# Mutational analysis of a minibinder against an Xre-family antitoxin

The target was the Xre-family antitoxin component of a toxin-antitoxin system from Streptomycetaceae.

Target sequence: MVVQNEGVTTGALDAGAVAEPWETGTFAEPLNYLFQHVRLQGRDGPPTNAEVAAATGNAESTIQQLRSGKKPNPTMKTIVALATFFQVSPGFFFDKRVARRDMEKHEAPTDAEKRLVAAMRSRGVRRIALRANGLSPESLKMLEAVISTARVADGLSPETVEDDLDLSE

Starting binder sequence: FSKEDEIEKEEEYYEIMSKKFDSDEKKLKLVEKKLKKMVKQAEKESPEDAKILKQFLKTVEDFMVSFAQKKDQLKKDHEEIIAGIKS

In silico complex, binder last:
Amino acid sequence: MVVQNEGVTTGALDAGAVAEPWETGTFAEPLNYLFQHVRLQGRDGPPTNAEVAAATGNAESTIQQLRSGKKPNPTMKTIVALATFFQVSPGFFFDKRVARRDMEKHEAPTDAEKRLVAAMRSRGVRRIALRANGLSPESLKMLEAVISTARVADGLSPETVEDDLDLSE
Amino acid sequence: FSKEDEIEKEEEYYEIMSKKFDSDEKKLKLVEKKLKKMVKQAEKESPEDAKILKQFLKTVEDFMVSFAQKKDQLKKDHEEIIAGIKS
């Protein structure tokens, strides 16, 4: 039977408590789990249906119908887009082992990540980066993107592989 | 999904993510190399900048260790998922 929203605390998820919110095989259950439990960087709370619709190229009503169960069979394109937005694999919706792996990636940032972000934003490092012989602003943006990969599975970034090769500047 | 379809999707996911981690690891090494050169130059010209750069270099190197650990965990998770589907 479907487990309803419980007002789960934000932050680190209890991976052992991902009991079986989607064991019935409905698409709506794992989707609503993502809305309730995933906190993407730069957001104060769960995304809205409108935000998800815009990011995935769907109508807001489509997201609503997927969440209510009125549209129980999304296309693979829609599944992939939703997975990309929530930074999980498409298997999240169908396999508990995949879901557990994916929720581990939404863990709180490590101390190393926190220190790197703080250092990149410090006045001293940014002053040096702005000099002709220093780190370019593009290099600092690249480090921010790499941090996203380490914390959250954004392996299908809209950014092409070619940007990865342009560090030579 | 059939078991074969599940394996195929997991293999596709892992291939994309593994390539992304490998690419990002190369980017981190380039930044580390640039920082090491900048530290050496700053030690000759600006002790204050050298101090800032050494701290930043250490922070980047610590993150590189954490990044490698996450890459290893990605592989372990992949292997567990494939084994679970086949069982």

All structures and binding changes were computed predictions, not measurements.

1. Phe63His replaced a ring on the binder's second helix that lay against target Glu113, Leu116, Val146 and Ile147. The mutation was evaluated for its effect on binding, and the prediction was strongly unfavorable. The variant could not be placed reliably on the target, probably because this largely hydrophobic patch suited the smaller, polar histidine poorly.

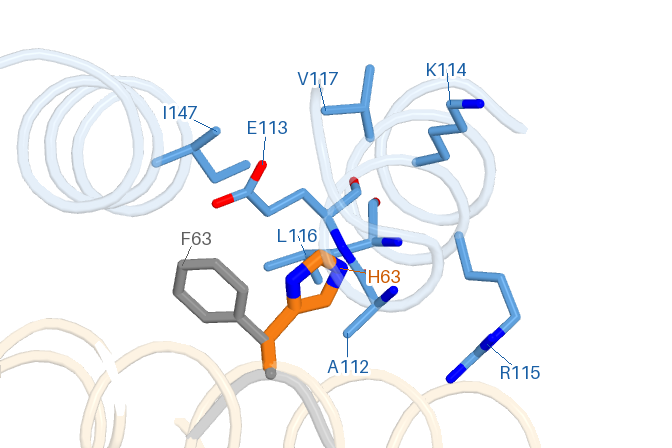
Phe63His overlaid on the earlier pose near target Glu113, Leu116 and Ile147, with the old side chain gray, the new one orange and target residues blue. Throughout, dashed lines are the polar contacts of just the one model drawn; the discussion ignores those that don't recur across predictions.

2. Asp24Leu changed a first-helix residue that touched target Val146 and hydrogen-bonded to Thr149. Following this mutation, the target was predicted to be bound about as well as by the starting design, which remained the current lead. Leucine rested against both residues, so nonpolar contact may have offset the lost hydrogen bond.

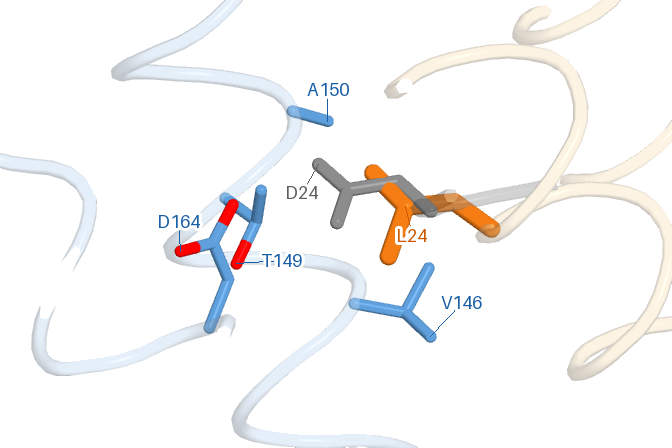
Asp24Leu beside target Val146, Thr149 and Ala150.

3. Phe67Gln exchanged a second-helix ring that contacted target Val146 and Ala150 for an amide. The variant was predicted to bind better and became the current lead. Gln67 had no stable target partner, and the binder lost both the contact from Met17 to target Ala153 and the hydrogen bond from Asp24 to target Thr149. The contacts did not explain the gain.

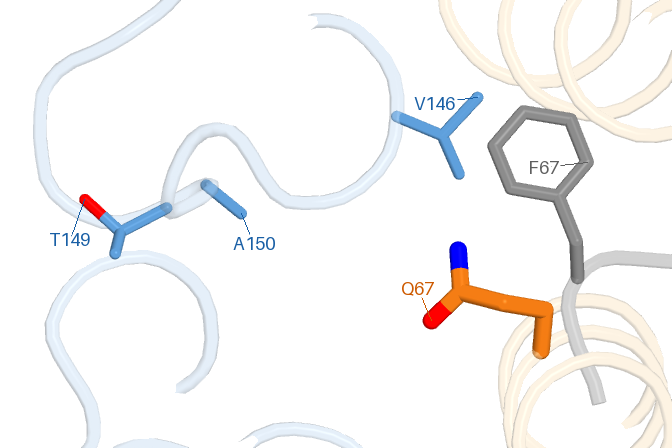
Phe67Gln with target Val146, Thr149 and Ala150.

4. Glu12Tyr/Asp49Ile altered both helices. Binder Glu12 had no persistent target contact, whereas Asp49 formed salt bridges with target Arg127 and Arg131 and touched Ile128. Given these mutations, predicted binding dropped sharply, and no dependable complex emerged. Removing the carboxylate beside two arginines was the likelier cause, although neither mutation was tested alone.

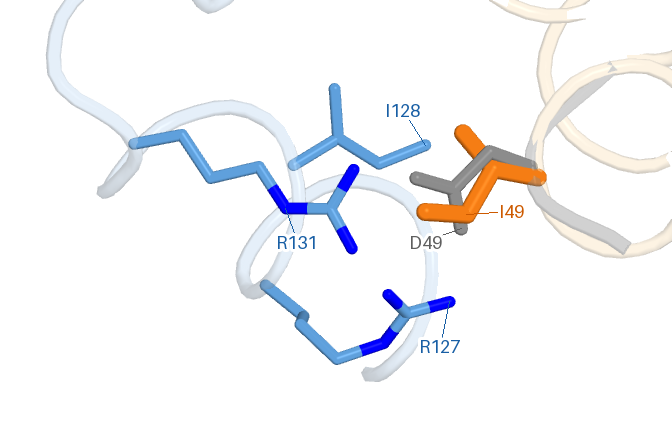
Asp49Ile overlaid on the earlier pose near target Arg127, Ile128 and Arg131.

5. Tyr13Glu put an acid in place of a first-helix ring that leaned on target Arg101. The mutation was classed as roughly neutral for predicted affinity and was not kept. The binder shifted, leaving Glu13 only grazing that arginine, while binder Asp77 gained a salt bridge to target Arg100 that may have compensated.

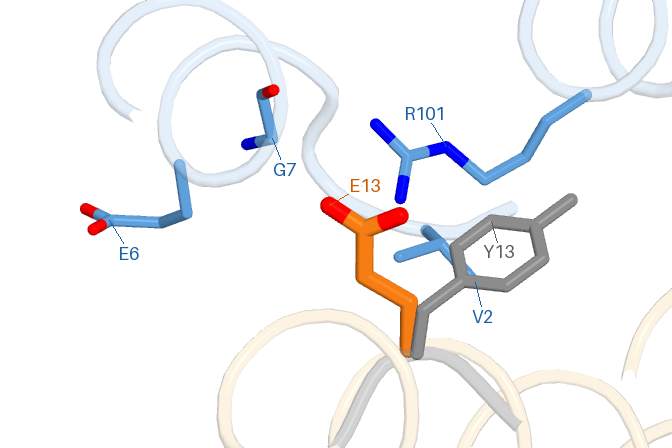
Tyr13Glu near target Val2, Glu6 and Arg101, with the old binder overlaid on the new pose.

6. Val31Met/Phe56Gly changed two hydrophobic binder residues. Val31, on the first helix, contacted target Ser139, Met142 and Leu143, while Phe56, on the second, sat among target Leu116, Ala119, Met120, Val125, Leu135 and Leu143. The computed effect on binding was strongly unfavorable, with no well-defined binding mode. Glycine probably emptied a hydrophobic pocket and loosened the helix, but crowding by methionine could also have contributed.

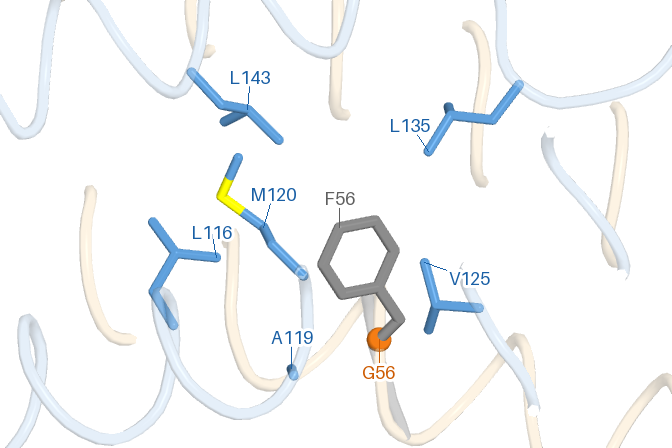
Phe56Gly overlaid on the earlier pose among target Leu116, Met120, Val125 and Leu135.

7. Val31His/Asp62Trp replaced the same valine, against target Ser139, Met142 and Leu143, and a second-helix aspartate that brushed target Ala112 and Arg115. After these mutations, the target was expected to be bound far worse than by the current lead. The variant's position was uncertain. A polar ring in hydrophobic surroundings, a bulky tryptophan in place of an acid near arginine, or both may have been responsible.

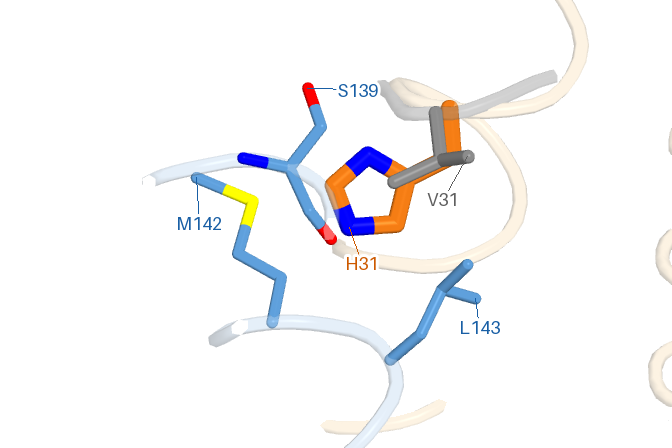
Val31His overlaid on the earlier pose beside target Ser139, Met142 and Leu143.

8. Leu28Arg/Phe56His changed a first-helix leucine touching target Val146 and the phenylalanine in the target pocket around Met120 and Val125. The variant was predicted to bind far worse and could not be positioned with confidence. Burying charged or polar groups against nonpolar surfaces was probably costly, though the two effects could not be separated.

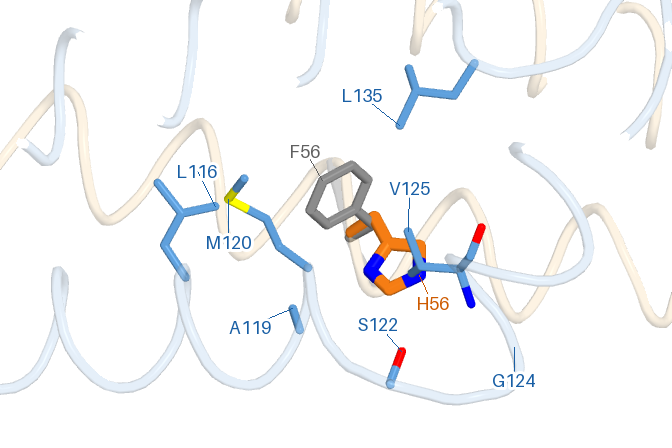
Phe56His overlaid on the earlier pose among target Leu116, Met120, Val125 and Leu135.

9. Phe63Met replaced the binder ring that now contacted target Ala112, Glu113, Leu116 and Val146. With this mutation, modelled binding fell steeply, and no reliable arrangement was found. Since both histidine and the nonpolar methionine fared badly, the site appeared to need phenylalanine's size and flat shape as well as its hydrophobicity.

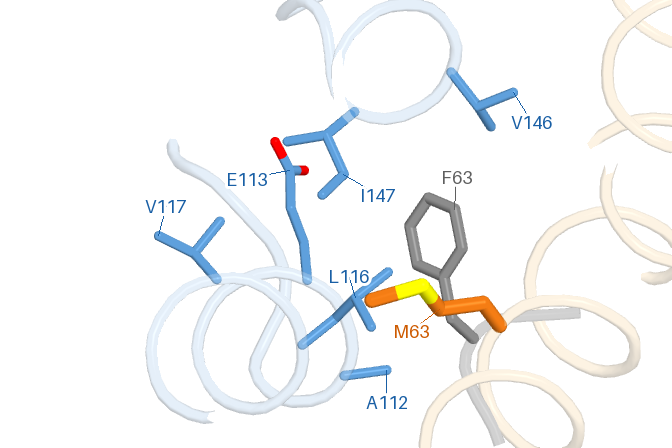
Phe63Met overlaid on the earlier pose near target Ala112, Glu113, Leu116 and Val146.

10. Ser66Asp/Gly84Ser altered the second helix, where Ser66 lightly touched target Thr110 and Ala112 and Gly84 had no regular partner. The pair was classed as enhancing predicted affinity and gave the new current lead. Asp66 settled against both target residues and hydrogen-bonded to Thr110, despite the like charge of nearby Glu113, while Ser84 only skimmed target Arg97. The binder shifted, bringing its Phe1 against target Ile79 and its Asp5 and Glu8 against target Met76. Binder Tyr13, Val31 and Phe56 lost contact with target Arg101, Ser139 and Leu116, respectively. The hydrogen bond and new N-terminal contacts plausibly helped, but neither mutation could be credited alone.

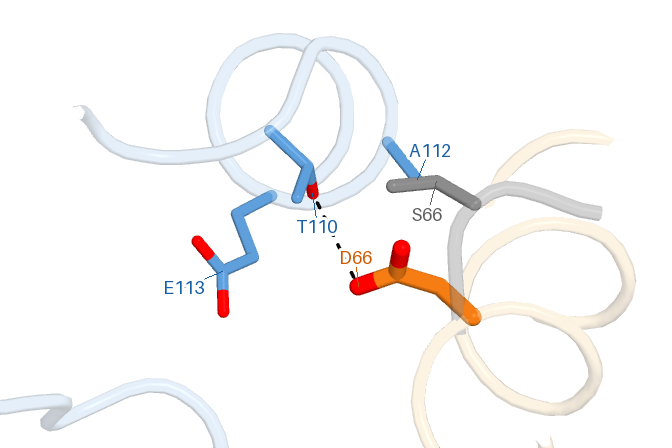
Ser66Asp with target Thr110, Ala112 and Glu113.

11. Glu10Ile/Glu80Ile removed an acid from each binder helix. Glu10 had marginal contact with target Ser89 and Pro90, as did Glu80 with target Arg101. When binding was evaluated, the prediction was unfavorable. Ile10 grazed target Phe94 and Ile80 lay against target Arg97, but the binder moved, its Phe1 losing target Met76 and Ile79 and its Asp5 losing Met76. These losses may have outweighed the new packing.

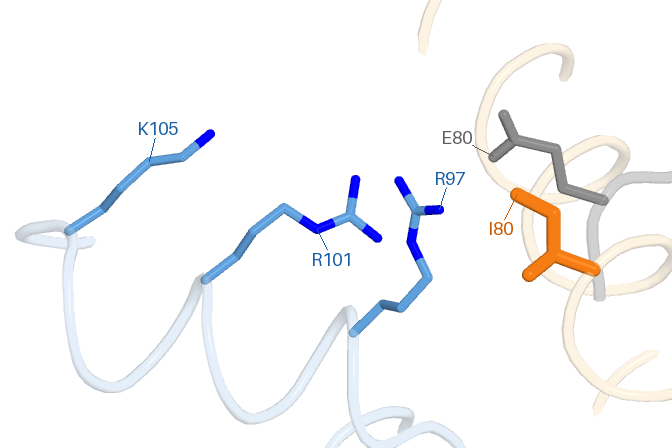
Glu80Ile near target Arg97, Arg101 and Lys105.

12. Ile16Leu/Asp62Glu combined two conservative changes. Ile16, on the first helix, brushed target Val80 and Thr84, and Asp62 now formed a salt bridge with target Arg115. Following these mutations, the target was predicted to be bound worse than by the current lead. Glu62 kept the bridge, but Leu16 made no lasting contact. Binder Phe1 and Asp5 lost target Met76, and binder Lys9 lost target Ile79. This loosening was a plausible cause, attributable to either mutation or both.

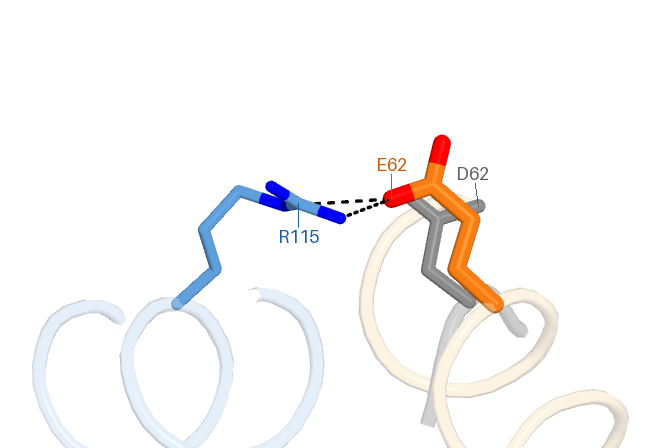
Asp62Glu beside target Arg115.

13. Ile16Thr changed only the binder isoleucine at the edge of target Val80 and Thr84. The variant was predicted to bind worse. Thr16 had no stable partner, and the binder shifted, separating its Phe1 from target Ile79 and its Asp5 and Glu8 from target Met76. Light contact at position 16 may therefore have helped to seat the first helix.

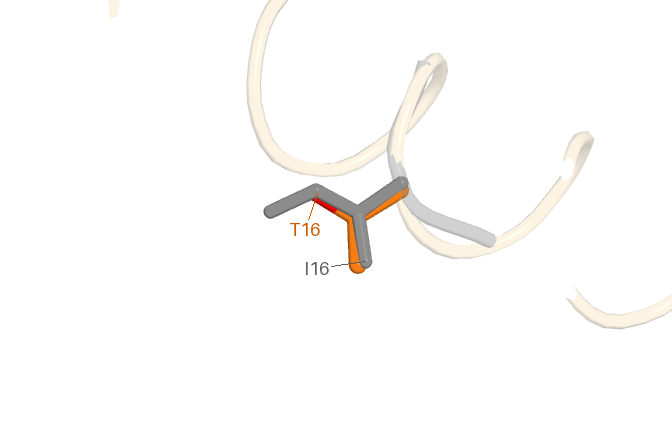
Ile16Thr, with the old binder overlaid on the new pose and no target residue close enough to draw.

14. Lys9Met replaced a first-helix lysine lying against target Met76, Ile79, Val80 and Pro90. Given this mutation, predicted binding rose, and the variant became the current lead. Met9 kept those contacts and also reached target Phe94, although binder Lys34 lost target Leu135. Methionine probably suited this hydrophobic patch by offering a long, flexible chain with no charge to bury.

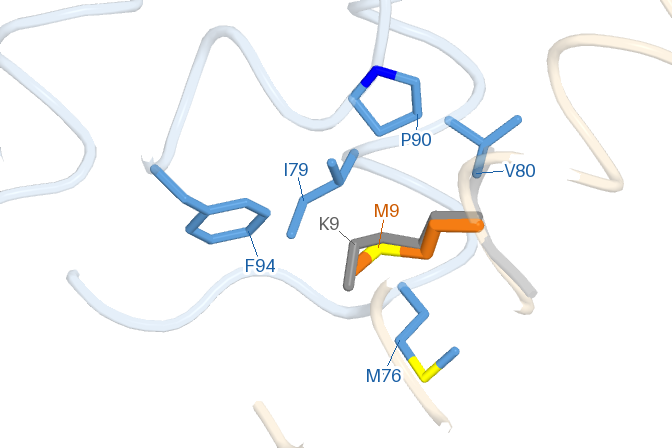
Lys9Met among target Met76, Ile79, Val80, Pro90 and Phe94.

15. Ile16Val shortened the binder side chain that skimmed target Val80 and Thr84. It was classed as about neutral for predicted affinity and was not carried forward. Val16 still grazed target Thr84, suggesting that isoleucine's extra carbon contributed little.

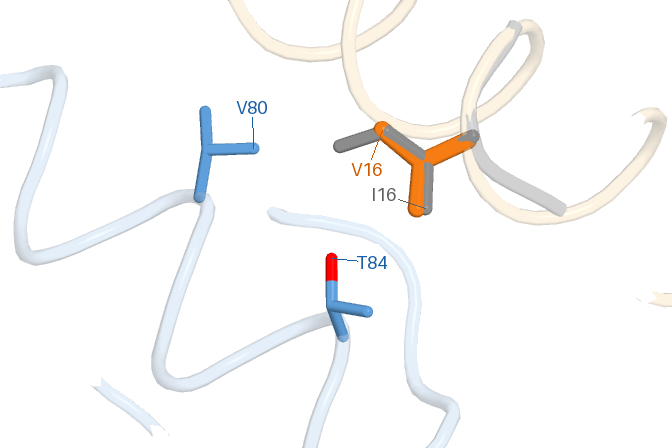
Ile16Val near target Val80 and Thr84.

16. Ile16Met substituted an unbranched chain for the same isoleucine, in light contact with target Val80 and Thr84. Its computed effect on binding was roughly neutral, and the current lead was retained. Met16 rested more fully on target Thr84 without evident benefit. Across the variants at this position, keeping some contact seemed to matter more than enlarging it.

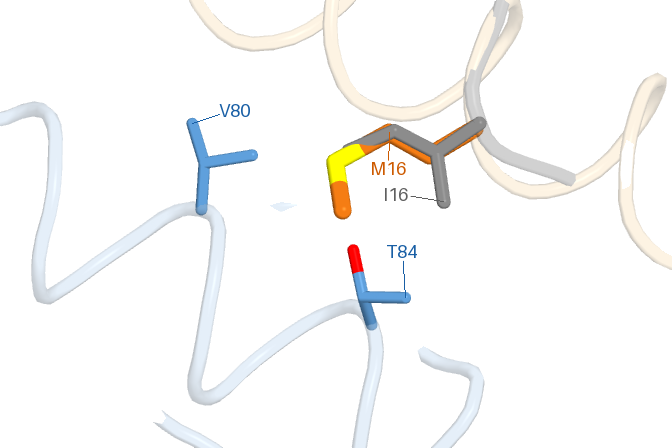
Ile16Met near target Val80 and Thr84.

The best design overall came from trial 14 and carried Lys9Met/Ser66Asp/Phe67Gln/Gly84Ser. It was predicted to bind far better than the starting design, through a confidently modelled interface.

Final binder sequence: FSKEDEIEMEEEYYEIMSKKFDSDEKKLKLVEKKLKKMVKQAEKESPEDAKILKQFLKTVEDFMVDQAQKKDQLKKDHEEIIASIKS

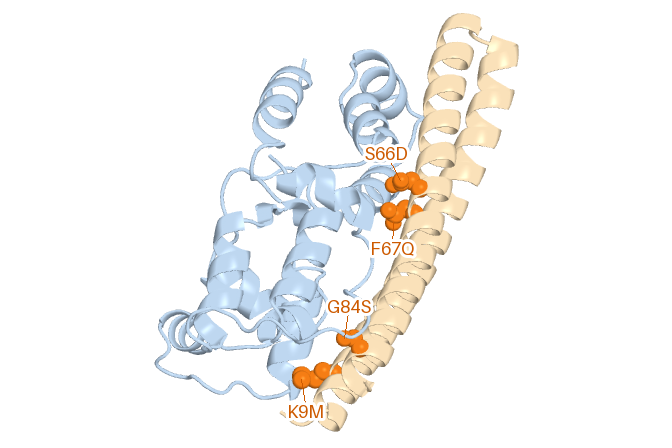
The final complex, with the target pale blue, the binder pale orange and side chains that differ from the start as orange spheres.

Against this target, the predictions favored a hydrophobic core built on two binder phenylalanines: Phe63 against target Leu116, Val146 and Ile147, and Phe56 in the target pocket around Met120, Val125 and Leu135. Binder Leu28 and Val31 extended this face to target Val146 and Leu143. Of these core positions, only 63 was tested by single mutations. A second target patch, formed by Met76, Ile79, Val80, Pro90 and Phe94, favored methionine over lysine at binder position 9, with binder Phe1 and Tyr13 packed nearby. Position 16 accepted isoleucine, valine or methionine.

Around the core, the favored designs placed binder Asp49 against target Arg127 and Arg131, Asp62 against target Arg115, and Asp66, introduced together with Ser84, against target Thr110. Glutamine was preferred to phenylalanine at position 67, and added hydrophobicity at position 24, or at 10 and 80 together, brought no predicted gain. The predictions argued against shrinking the core rings, putting polar or charged residues on the hydrophobic face, removing the acid beside the arginine pair, and making changes that drew the binder's N-terminus away from target Met76 and Ile79.